# An antibody Fv against the antibiotic biosynthesis monooxygenase of Rouxiella aceris

Target sequence: MEVRIVAPLTVKPEFVEEVTQTLLTIVAASREELGCLQYDLHREIGSSNSFIFYERWRSEEAVAQHEDTEHFKHFVSQLEGKLEKIEIKKMKVLA

Starting Fv: VH: QVQLVESGGGVVQPGRSLRLSCAASGFDIKLYSMHWVRQAPGKGLEWVAIIIALIDTTYYADSVKGRFTISRDNSKNTLHLQMNSLRAEDTAIYYCARNNPENKSSYNSYALGVWGQGTTVTVSS VL: QSVLTQPPSVSEAPRQRVTISCSGSSSKFGGLAINWYQQFPGKAPKLLIYYNNKRPSGVSDRFSGSKSGTSASLAISGLQSEDEAYYYCAAWDSSLNEMVFGGGTKLTVL

Folding the sequences together gives this model.
């Protein structure tokens, strides 16, 4: 069953340039995973430091495999301490 | 004024369970990897468990795998350690600690920059 | 199991310089970033050095760290009686997903 993820995050202003590159890198790596159907990064309109990931994955197993990749572990390590806020919402399609 | 305050320690018999809590203030606990570290009387520091920043991934020291569970309640900004099947060798002061990857650097060495004062667990008959 | 080895104790006179060593296996140590902690009796540990040689805000420049090959060192210059404490090296091993502490070194200022 397909899993969708919406993950808004707010970056500490002093890290915006650095973190933006980190976010673009995880997009590229994640799109190469067989279980990844869509992986988009957005900047919130009207903000310099608020971003939103929208992701579609083939299954819950595909999400678990993604979270176990070296590129994802490295990504999490690079973000630690540089965010003001993050939410991760895993969703099932109802309609 | 970043602060960590542990609670829930006590004296219990072997085989029993105990749940430790760590109340965090001055930061959002979800944004940092959080650890438990313990110290037996007269001994050195021993790492126990981590819950990784941003996600729910956890890792444990071999000595506690299958018996201890680290978790966090983001709504209450609290870290927990559920300790089951306690043994005498689990007797220690238990510290809650936050990863503080850097002040003004992008390096993350999993340095523990914020520590609580600890809560004591004694497992004895 | 601990892969970081420290001497159990070191001692030195006031105002002198002391080093505390931390060593590990030749196959893994080069990839580890070493952190150092100070612990006074009855107190929680305090971070002194992170990522081999970086000092957090508020830590005196009398404390310095270095790493080479299979060994790392914490150096303390201008020794003072209030430096008497236990000192621990530590590292995160990403291949095993675990943190390892050295056994600790008791520093005595004579």
């Amino acid at each position: 069953m397909e899993v969708r993820i919406v993950a808004p995050l707010t970056v500490k202003p002093e890290f915006v340039e650095e973190v933006t590159q980190t976010l673009l890198t995880i997009v590229a790596a994640s799109r190469e995973e067989l279980g990844c159907l869509q992986y988009d990064l957005h900047r919130e309109i009207g903000s310099s430091n608020s971003f939103i990931f929208y992701e579609r994955w083939r299954s819950e197993e595909a999400v678990a495999q993604h979270e176990d990749t070296e590129h994802f572990k490295h990504f999490v390590s690079q973000l630690e301490g540089k965010l003001e806020k993050i939410e991760i919402k895993k969703m099932k399609v109802l309609a | 004024q970043v602060q960590l305050v542990e609670s829930g320690g006590g004296v219990v018999q072997p085989g029993r369970s105990l749940r430790l809590s760590c109340a965090a203030s001055g930061f959002d606990i979800k944004l940092y990897s959080m650890h438990w570290v313990r110290q037996a009387p007269g001994k050195g520091l021993e790492w126990v468990a981590i819950i990784i920043a941003l996600i729910d991934t956890t890792y444990y020291a071999d000595s506690v795998k299958g018996r201890f569970t680290i978790s966090r309640d983001n709504s209450k900004n609290t870290l927990h350690l559920q300790m089951n099947s306690l043994r005498a060798e689990d007797t220690a002061i238990y510290y809650c600690a936050r990863n503080n990857p850097e002040n003004k650097s992008s390096y993350n060495s999993y340095a523990l920059g914020v520590w609580g004062q600890g809560t004591t667990v004694t497992v004895s008959s | 199991q601990s892969v970081l080895t420290q001497p159990p104790s070191v001692s030195e006179a006031p105002r002198q310089r002391v080093t505390i060593s931390c060593s590990g296996s030749s196959s893994k140590f080069g990839g580890l970033a070493i952190n150092w902690y100070q612990q006074f009796p009855g107190k929680a540990p305090k971070l002194l050095i992170y990522y081999n040689n970086k000092r957090p805000s508020g830590v005196s420049d009398r404390f310095s760290g270095s790493k080479s090959g299979t060994s790392a060192s914490l150096a303390i210059s201008g020794l003072q009686s209030e430096d008497e404490a236990y000192y621990y090296c530590a590292a995160w091993d990403s291949s095993l997903n675990e943190m390892v502490f050295g056994g600790g070194t008791k520093l005595t200022v004579l």

All structures and effects on binding described here come from a structure prediction model, and none from a laboratory measurement.

## The CDR-H3 and CDR-H2 loops

Step 1 changes heavy-chain serine 106 to tyrosine, numbering each chain sequentially. When this replacement is applied, the predicted hold on the target weakens. Ser106, in CDR-H3, only grazes target Glu18 and Lys82, and the much larger tyrosine finds no lasting partner. Heavy-chain Asn103 picks up a contact with target Phe15, which suggests that the loop shifts to accommodate the ring. The starting design remains the baseline.

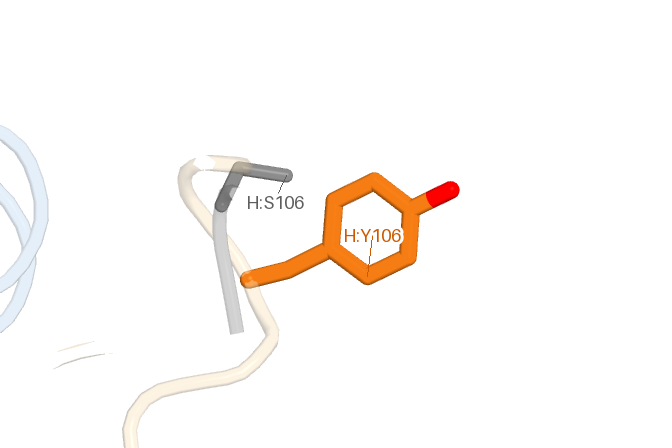
Heavy-chain serine 106 to tyrosine is shown with the old binder laid onto the new pose, the old side chain gray and the new one orange; target residues, blue in close-ups, are too distant to be drawn here. In every panel, a dashed line is a polar contact in that particular model; the discussion ignores those that don't recur across predictions.

Step 2 changes heavy-chain tyrosine 59 to glutamate, in CDR-H2. After this replacement, the computed affinity is far lower than the baseline's. Tyr59 only brushes target Lys73, yet with glutamate the model cannot place the binder with confidence. A carboxylate near a lysine looks attractive, and so faint a contact does not explain the loss. The aromatic ring may support the binder's own surface. Tyr59 stays.

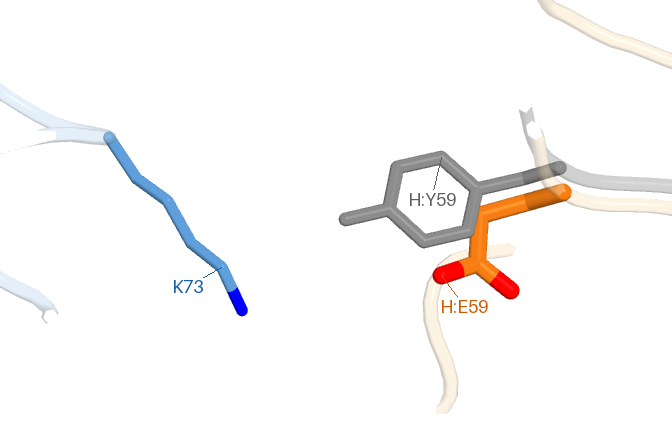
Heavy-chain tyrosine 59 to glutamate is shown beside target Lys73.

Step 3 changes heavy-chain leucine 54 to phenylalanine, also in CDR-H2. Introducing it is predicted to raise binding to the target. Leu54 rests against target Leu79 and Leu83. Phe54 keeps these partners and extends to target Val76, Glu80 and Ile86, bridging the end of a helix and the strand that follows. The broad ring probably fills this largely hydrophobic patch more completely, outweighing the lost contact between heavy-chain Leu31 and target Leu83. This variant becomes the baseline.

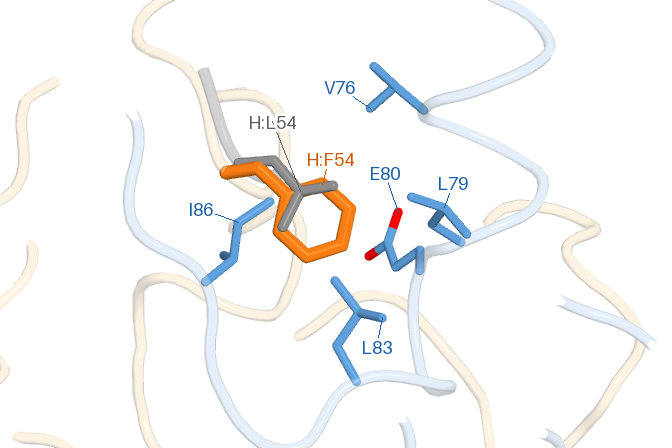
Heavy-chain leucine 54 to phenylalanine is shown among target Val76, Leu79, Glu80, Leu83 and Ile86.

## Along the target's helix and strand

Step 4 changes heavy-chain asparagine 108 to aspartate, in CDR-H3. After this replacement, the binder is expected to bind about as before. Asn108 hydrogen-bonds to target Glu80 and to both the side chain and backbone of Ser77. Asp108 instead lies against target His74 and Ser77 and hydrogen-bonds to them, a sensible move for a carboxylate that cannot donate a bond to glutamate. Heavy-chain Tyr59 gains a hydrogen bond to target Asp68, and heavy-chain Pro101 takes over from Asn99 in pressing against target Glu80. Gains and losses appear to cancel, and the baseline keeps Asn108.

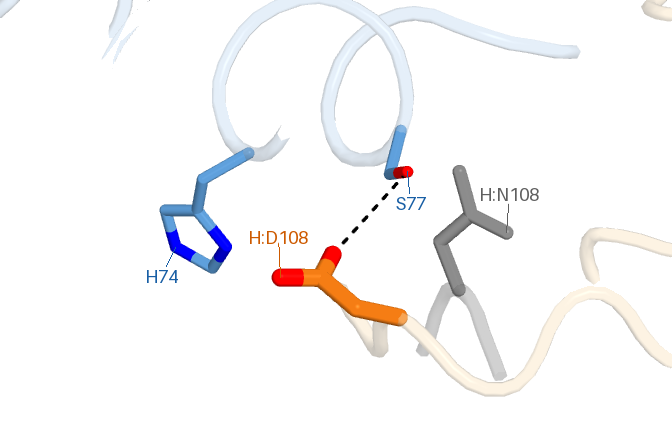
Heavy-chain asparagine 108 to aspartate is shown with target His74 and Ser77, the old binder laid onto the new pose.

Step 5 changes heavy-chain leucine 31 to aspartate, in CDR-H1. Against the target, this variant is predicted to perform worse than the baseline. Leu31 lies along Glu84 and Lys85 of the target strand, whereas Asp31 only skims target Glu80, Gly81 and Leu83. Heavy-chain Lys30 lets go of target Ile86, and heavy-chain Ser33 loses its backbone hydrogen bond to target Glu80. New contacts from heavy-chain Tyr32 to target Glu80 and from light-chain Asn97 to target Asp68 do not compensate. Aspartate probably lacks the nonpolar reach to cover the strand, and target Glu84 may repel it. Leu31 stays.

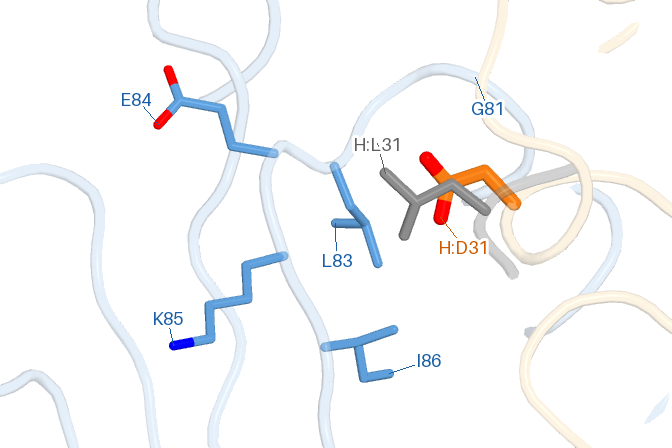
Heavy-chain leucine 31 to aspartate is shown with target Gly81, Leu83, Glu84, Lys85 and Ile86.

Step 6 changes heavy-chain isoleucine 55 to valine, in CDR-H2. When this replacement is applied, modelled binding persists essentially unchanged. Both branched hydrophobic side chains meet target Phe72, so the extra carbon of isoleucine seems to add little. The baseline keeps Ile55.

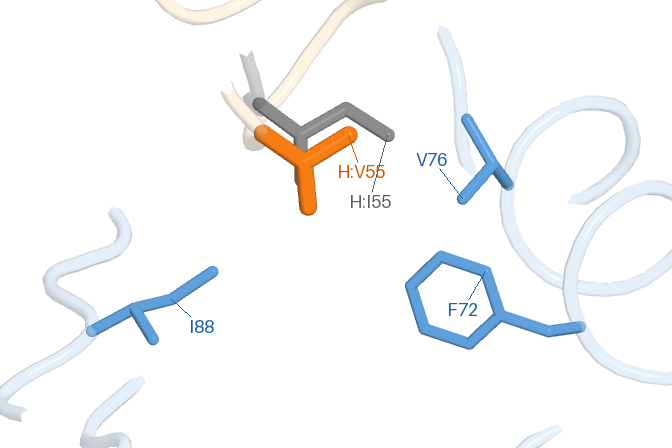
Heavy-chain isoleucine 55 to valine is shown with target Phe72, Val76 and Ile88.

## CDR-H3 and the target surface around Glu80

Step 7 changes heavy-chain phenylalanine 54 to leucine and heavy-chain asparagine 99 to threonine. After these replacements, the predicted affinity is far lower, and no reliable pose emerges. In the baseline, Phe54 covers the hydrophobic patch while Asn99, in CDR-H3, touches and hydrogen-bonds to target Glu80. Leucine undoes the gain of step 3, but the starting design forms an interface with it and differs from this variant only at position 99. That points to an added cost from threonine, which may be too short to reach the carboxylate. Neither replacement is kept.

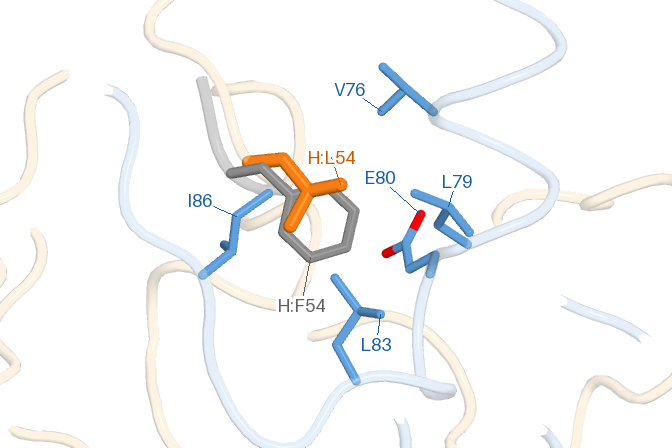
Heavy-chain phenylalanine 54 to leucine is shown among target Val76, Leu79, Glu80, Leu83 and Ile86.

Step 8 changes heavy-chain asparagine 99 to leucine and heavy-chain asparagine 100 to histidine. Introducing the pair is predicted to lower binding sharply. Leu99 still touches target Glu80, but its side chain cannot hydrogen-bond. Asn100 has only a glancing contact with target Glu80 and Gly81, and His100 has none that lasts. Heavy-chain Asn108 also loses its bonds to target Glu80 and the Ser77 backbone. Covering a charged group while removing its polar partners is a plausible cause, though the two replacements cannot be separated. The baseline stands.

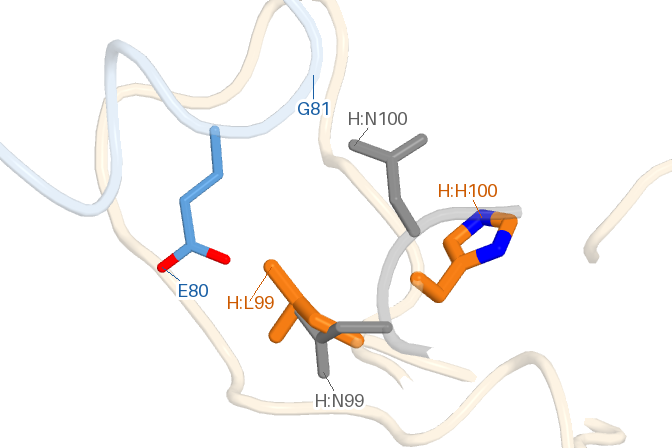
Heavy-chain asparagine 99 to leucine and asparagine 100 to histidine are shown with target Glu80 and Gly81.

Step 9 makes three heavy-chain replacements: isoleucine 55 to valine, proline 101 to valine and asparagine 108 to aspartate. After these, the binder is expected to bind more tightly. Val55 keeps target Phe72 and adds Glu67. Val101 settles against target Glu80 and Gly81, where the baseline's proline makes no consistent contact. Asp108 again trades the bond to target Glu80 for one to His74 while still bonding to Ser77. Elsewhere in the heavy chain, Ile52 meets target Val76, Tyr59 hydrogen-bonds to target Asp68, and Lys104 bonds to the backbone of target Ser77.

Val55 and Asp108 are each neutral alone, so the gain may come from Val101 or from the combination. All three enter the baseline.

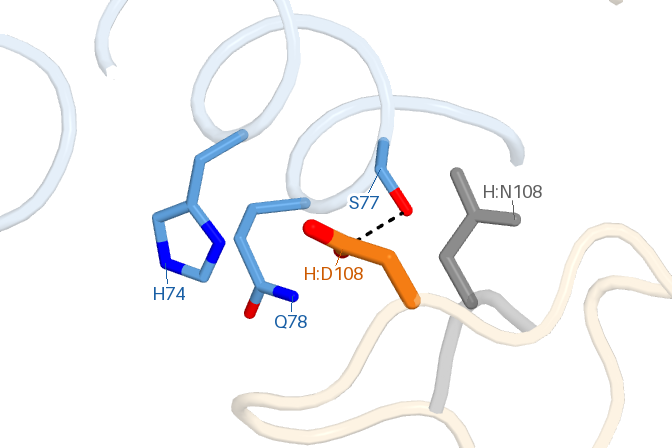
Heavy-chain asparagine 108 to aspartate is shown with target His74, Ser77 and Gln78, the old binder laid onto the new pose.

Step 10 changes heavy-chain asparagine 103 to glycine, in CDR-H3, and light-chain lysine 54 to asparagine, in CDR-L2. Against the target, this variant is computed to perform better than the baseline. Neither position holds a stable target contact before or after, so the effect looks indirect. Heavy-chain Tyr107 now lies across target His74, Ser77 and Gln78, while heavy-chain Lys104 and the Asp108 side chain give up hydrogen bonds to target Ser77. Glycine's backbone freedom might let the loop bring the ring onto the helix, but the light-chain replacement could also contribute. Both are carried forward.

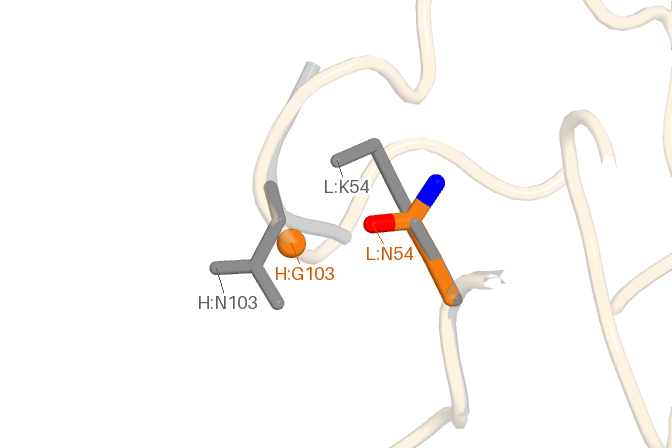
Heavy-chain asparagine 103 to glycine and light-chain lysine 54 to asparagine are shown, with no target residue near enough to draw.

## CDR-H1 and the neighbouring loops

Step 11 changes heavy-chain lysine 30 to isoleucine and heavy-chain phenylalanine 54 to isoleucine. When both are applied, the predicted hold on the target weakens greatly. Ile30 meets target Ile86 as the lysine does. Ile54 keeps target Leu79 and Ile86 and reaches Ile88, but leaves Val76, Glu80 and Leu83. Light-chain Ser94 loses its hydrogen bonds to target Glu70 and Lys73, and light-chain Asn97 loses its bond to target Asp68. A branched side chain may seat the whole Fv differently from a flat ring, although a role for Ile30 cannot be excluded. The baseline is unchanged.

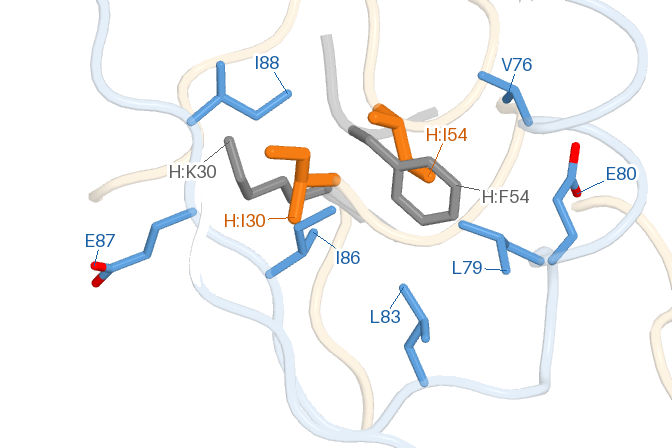
Heavy-chain phenylalanine 54 to isoleucine and lysine 30 to isoleucine are shown with target residues including Val76, Leu79, Leu83, Ile86 and Ile88.

Step 12 changes heavy-chain leucine 31 to valine and heavy-chain asparagine 99 to aspartate. After these replacements, the modelled affinity is far lower, and the binder's placement is too uncertain to read contacts from. In the baseline, Leu31 covers target Glu84 and Lys85, and Asn99 hydrogen-bonds to target Glu80. Valine has less reach than leucine, and aspartate swaps a hydrogen-bond donor for a negative charge facing another. Either could be responsible, and neither is kept.

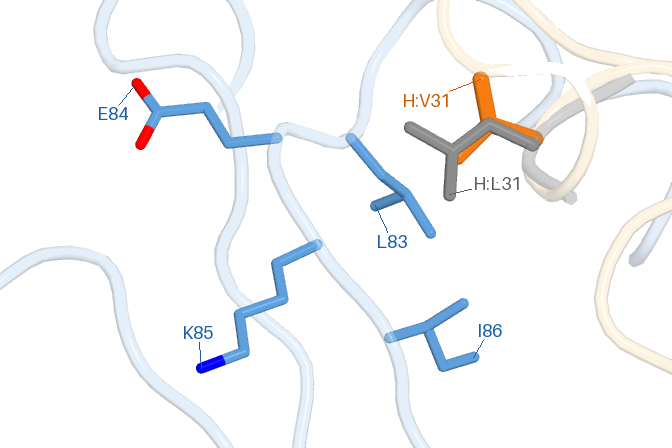
Heavy-chain leucine 31 to valine is shown with target Leu83, Glu84, Lys85 and Ile86, the variant laid onto the earlier design's pose.

Step 13 changes heavy-chain tyrosine 110 to alanine, in CDR-H3. Introducing it is expected to lower binding by a wide margin. Tyr110 makes only marginal contact with target Lys73. Alanine makes no lasting contact, and heavy-chain Asp108 no longer nestles against target His74. These small changes do not account for the size of the loss, so the ring may instead brace the loop. Tyr110 stays.

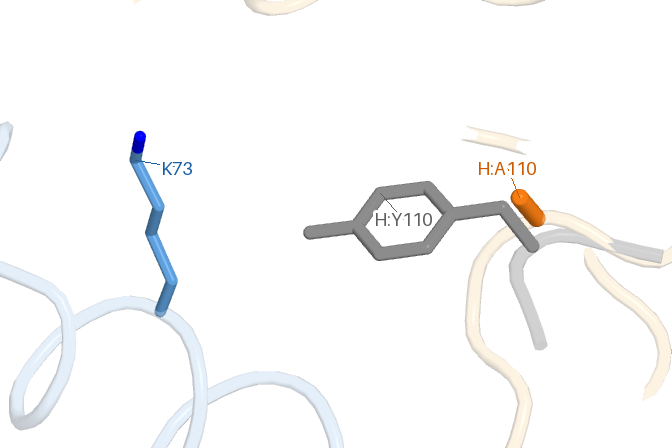
Heavy-chain tyrosine 110 to alanine is shown beside target Lys73.

Step 14 changes heavy-chain asparagine 99 to isoleucine and heavy-chain valine 101 to leucine. After these replacements, the binder is predicted to bind much more loosely. Ile99 touches target Glu80 without asparagine's hydrogen bond. Leu101 only grazes target Gly81, whereas valine fits against both Glu80 and Gly81. Heavy-chain Tyr107 lifts off target Ser77 and Gln78, and heavy-chain Asp108 bonds to that serine through its side chain instead of its backbone. An unsatisfied carboxylate and a displaced loop are both plausible costs, and the blame cannot be divided. The baseline holds.

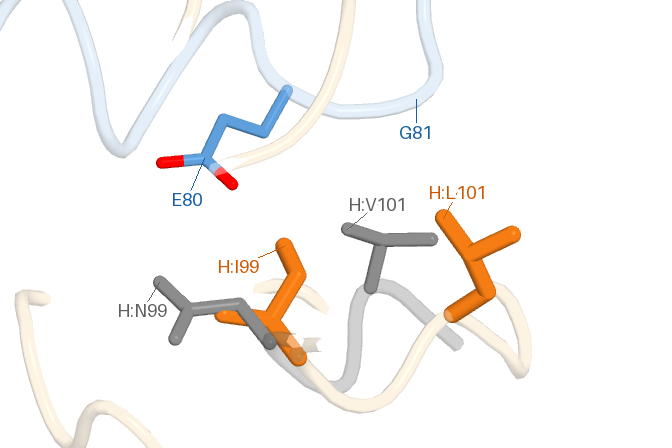
Heavy-chain valine 101 to leucine and asparagine 99 to isoleucine are shown with target Glu80 and Gly81.

Step 15 changes heavy-chain leucine 31 to alanine and heavy-chain aspartate 108 to glutamate. Against the target, this variant is predicted to perform far worse than the baseline, and the model finds no convincing complex. Alanine may be too small to reproduce leucine's contact with target Glu84 and Lys85. Asp108 fits against and hydrogen-bonds to target His74 while its backbone bonds to target Ser77, and the longer glutamate may overshoot that geometry. Neither explanation is isolated, and both replacements are dropped.

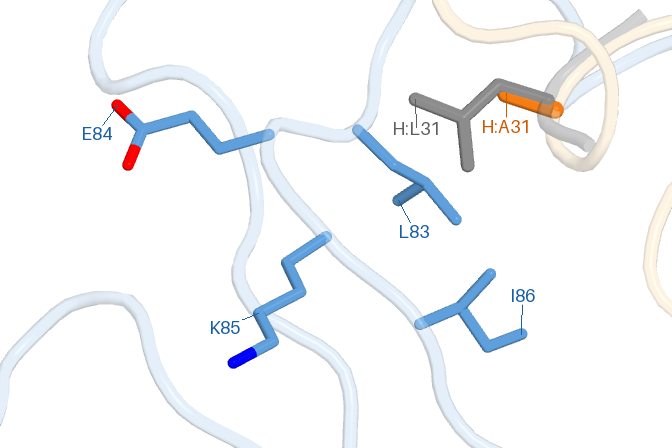
Heavy-chain leucine 31 to alanine is shown with target Leu83, Glu84, Lys85 and Ile86.

## The whole interface

The best design is the baseline set in step 10. It carries heavy-chain Phe54, Val55, Val101, Gly103 and Asp108, together with light-chain Asn54. Its interface is modelled with confidence, and its predicted binding is far better than that of the starting design.

Final Fv: VH: QVQLVESGGGVVQPGRSLRLSCAASGFDIKLYSMHWVRQAPGKGLEWVAIIIAFVDTTYYADSVKGRFTISRDNSKNTLHLQMNSLRAEDTAIYYCARNNVEGKSSYDSYALGVWGQGTTVTVSS VL: QSVLTQPPSVSEAPRQRVTISCSGSSSKFGGLAINWYQQFPGKAPKLLIYYNNNRPSGVSDRFSGSKSGTSASLAISGLQSEDEAYYYCAAWDSSLNEMVFGGGTKLTVL

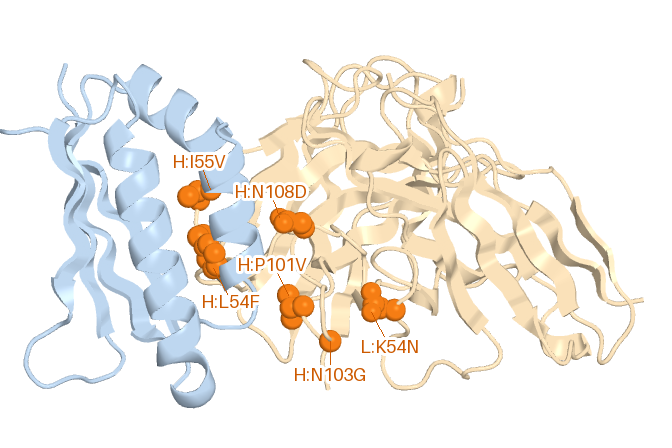
The whole final complex is shown with the target pale blue, the binder pale orange and the side chains that differ from the start as orange spheres.

The predictions favor an aromatic ring at heavy-chain position 54, spread over target Val76, Leu79, Leu83 and Ile86. This is the only gain traced to a single replacement. Beside it, either valine or isoleucine at heavy-chain position 55 serves target Phe72. They also favor neutral hydrogen-bond donors around target Glu80, supplied by heavy-chain Ser33 and Asn99, and a leucine at heavy-chain position 31 to lie along the target strand.

Along the helix and the turn after it, the favored arrangement has heavy-chain Val101 against target Glu80 and Gly81, heavy-chain Asp108 at target His74, and heavy-chain Tyr107 across target His74, Ser77 and Gln78, perhaps helped by a flexible loop. A polar rim completes the site, with heavy-chain Thr57 and Tyr59 and light-chain Ser94 and Asn97 hydrogen-bonding to the target's Glu67, Asp68, Glu70 and Lys73.

The predictions argue against shortening heavy-chain Leu31, putting an aliphatic side chain in place of heavy-chain Phe54, or replacing heavy-chain Asn99, though much of that evidence, including all of it for Asn99, comes from paired replacements. They also favor keeping the rings of heavy-chain Tyr59 and Tyr110: each has little direct contact at the time it is replaced, yet each replacement is computed to cost a great deal of binding.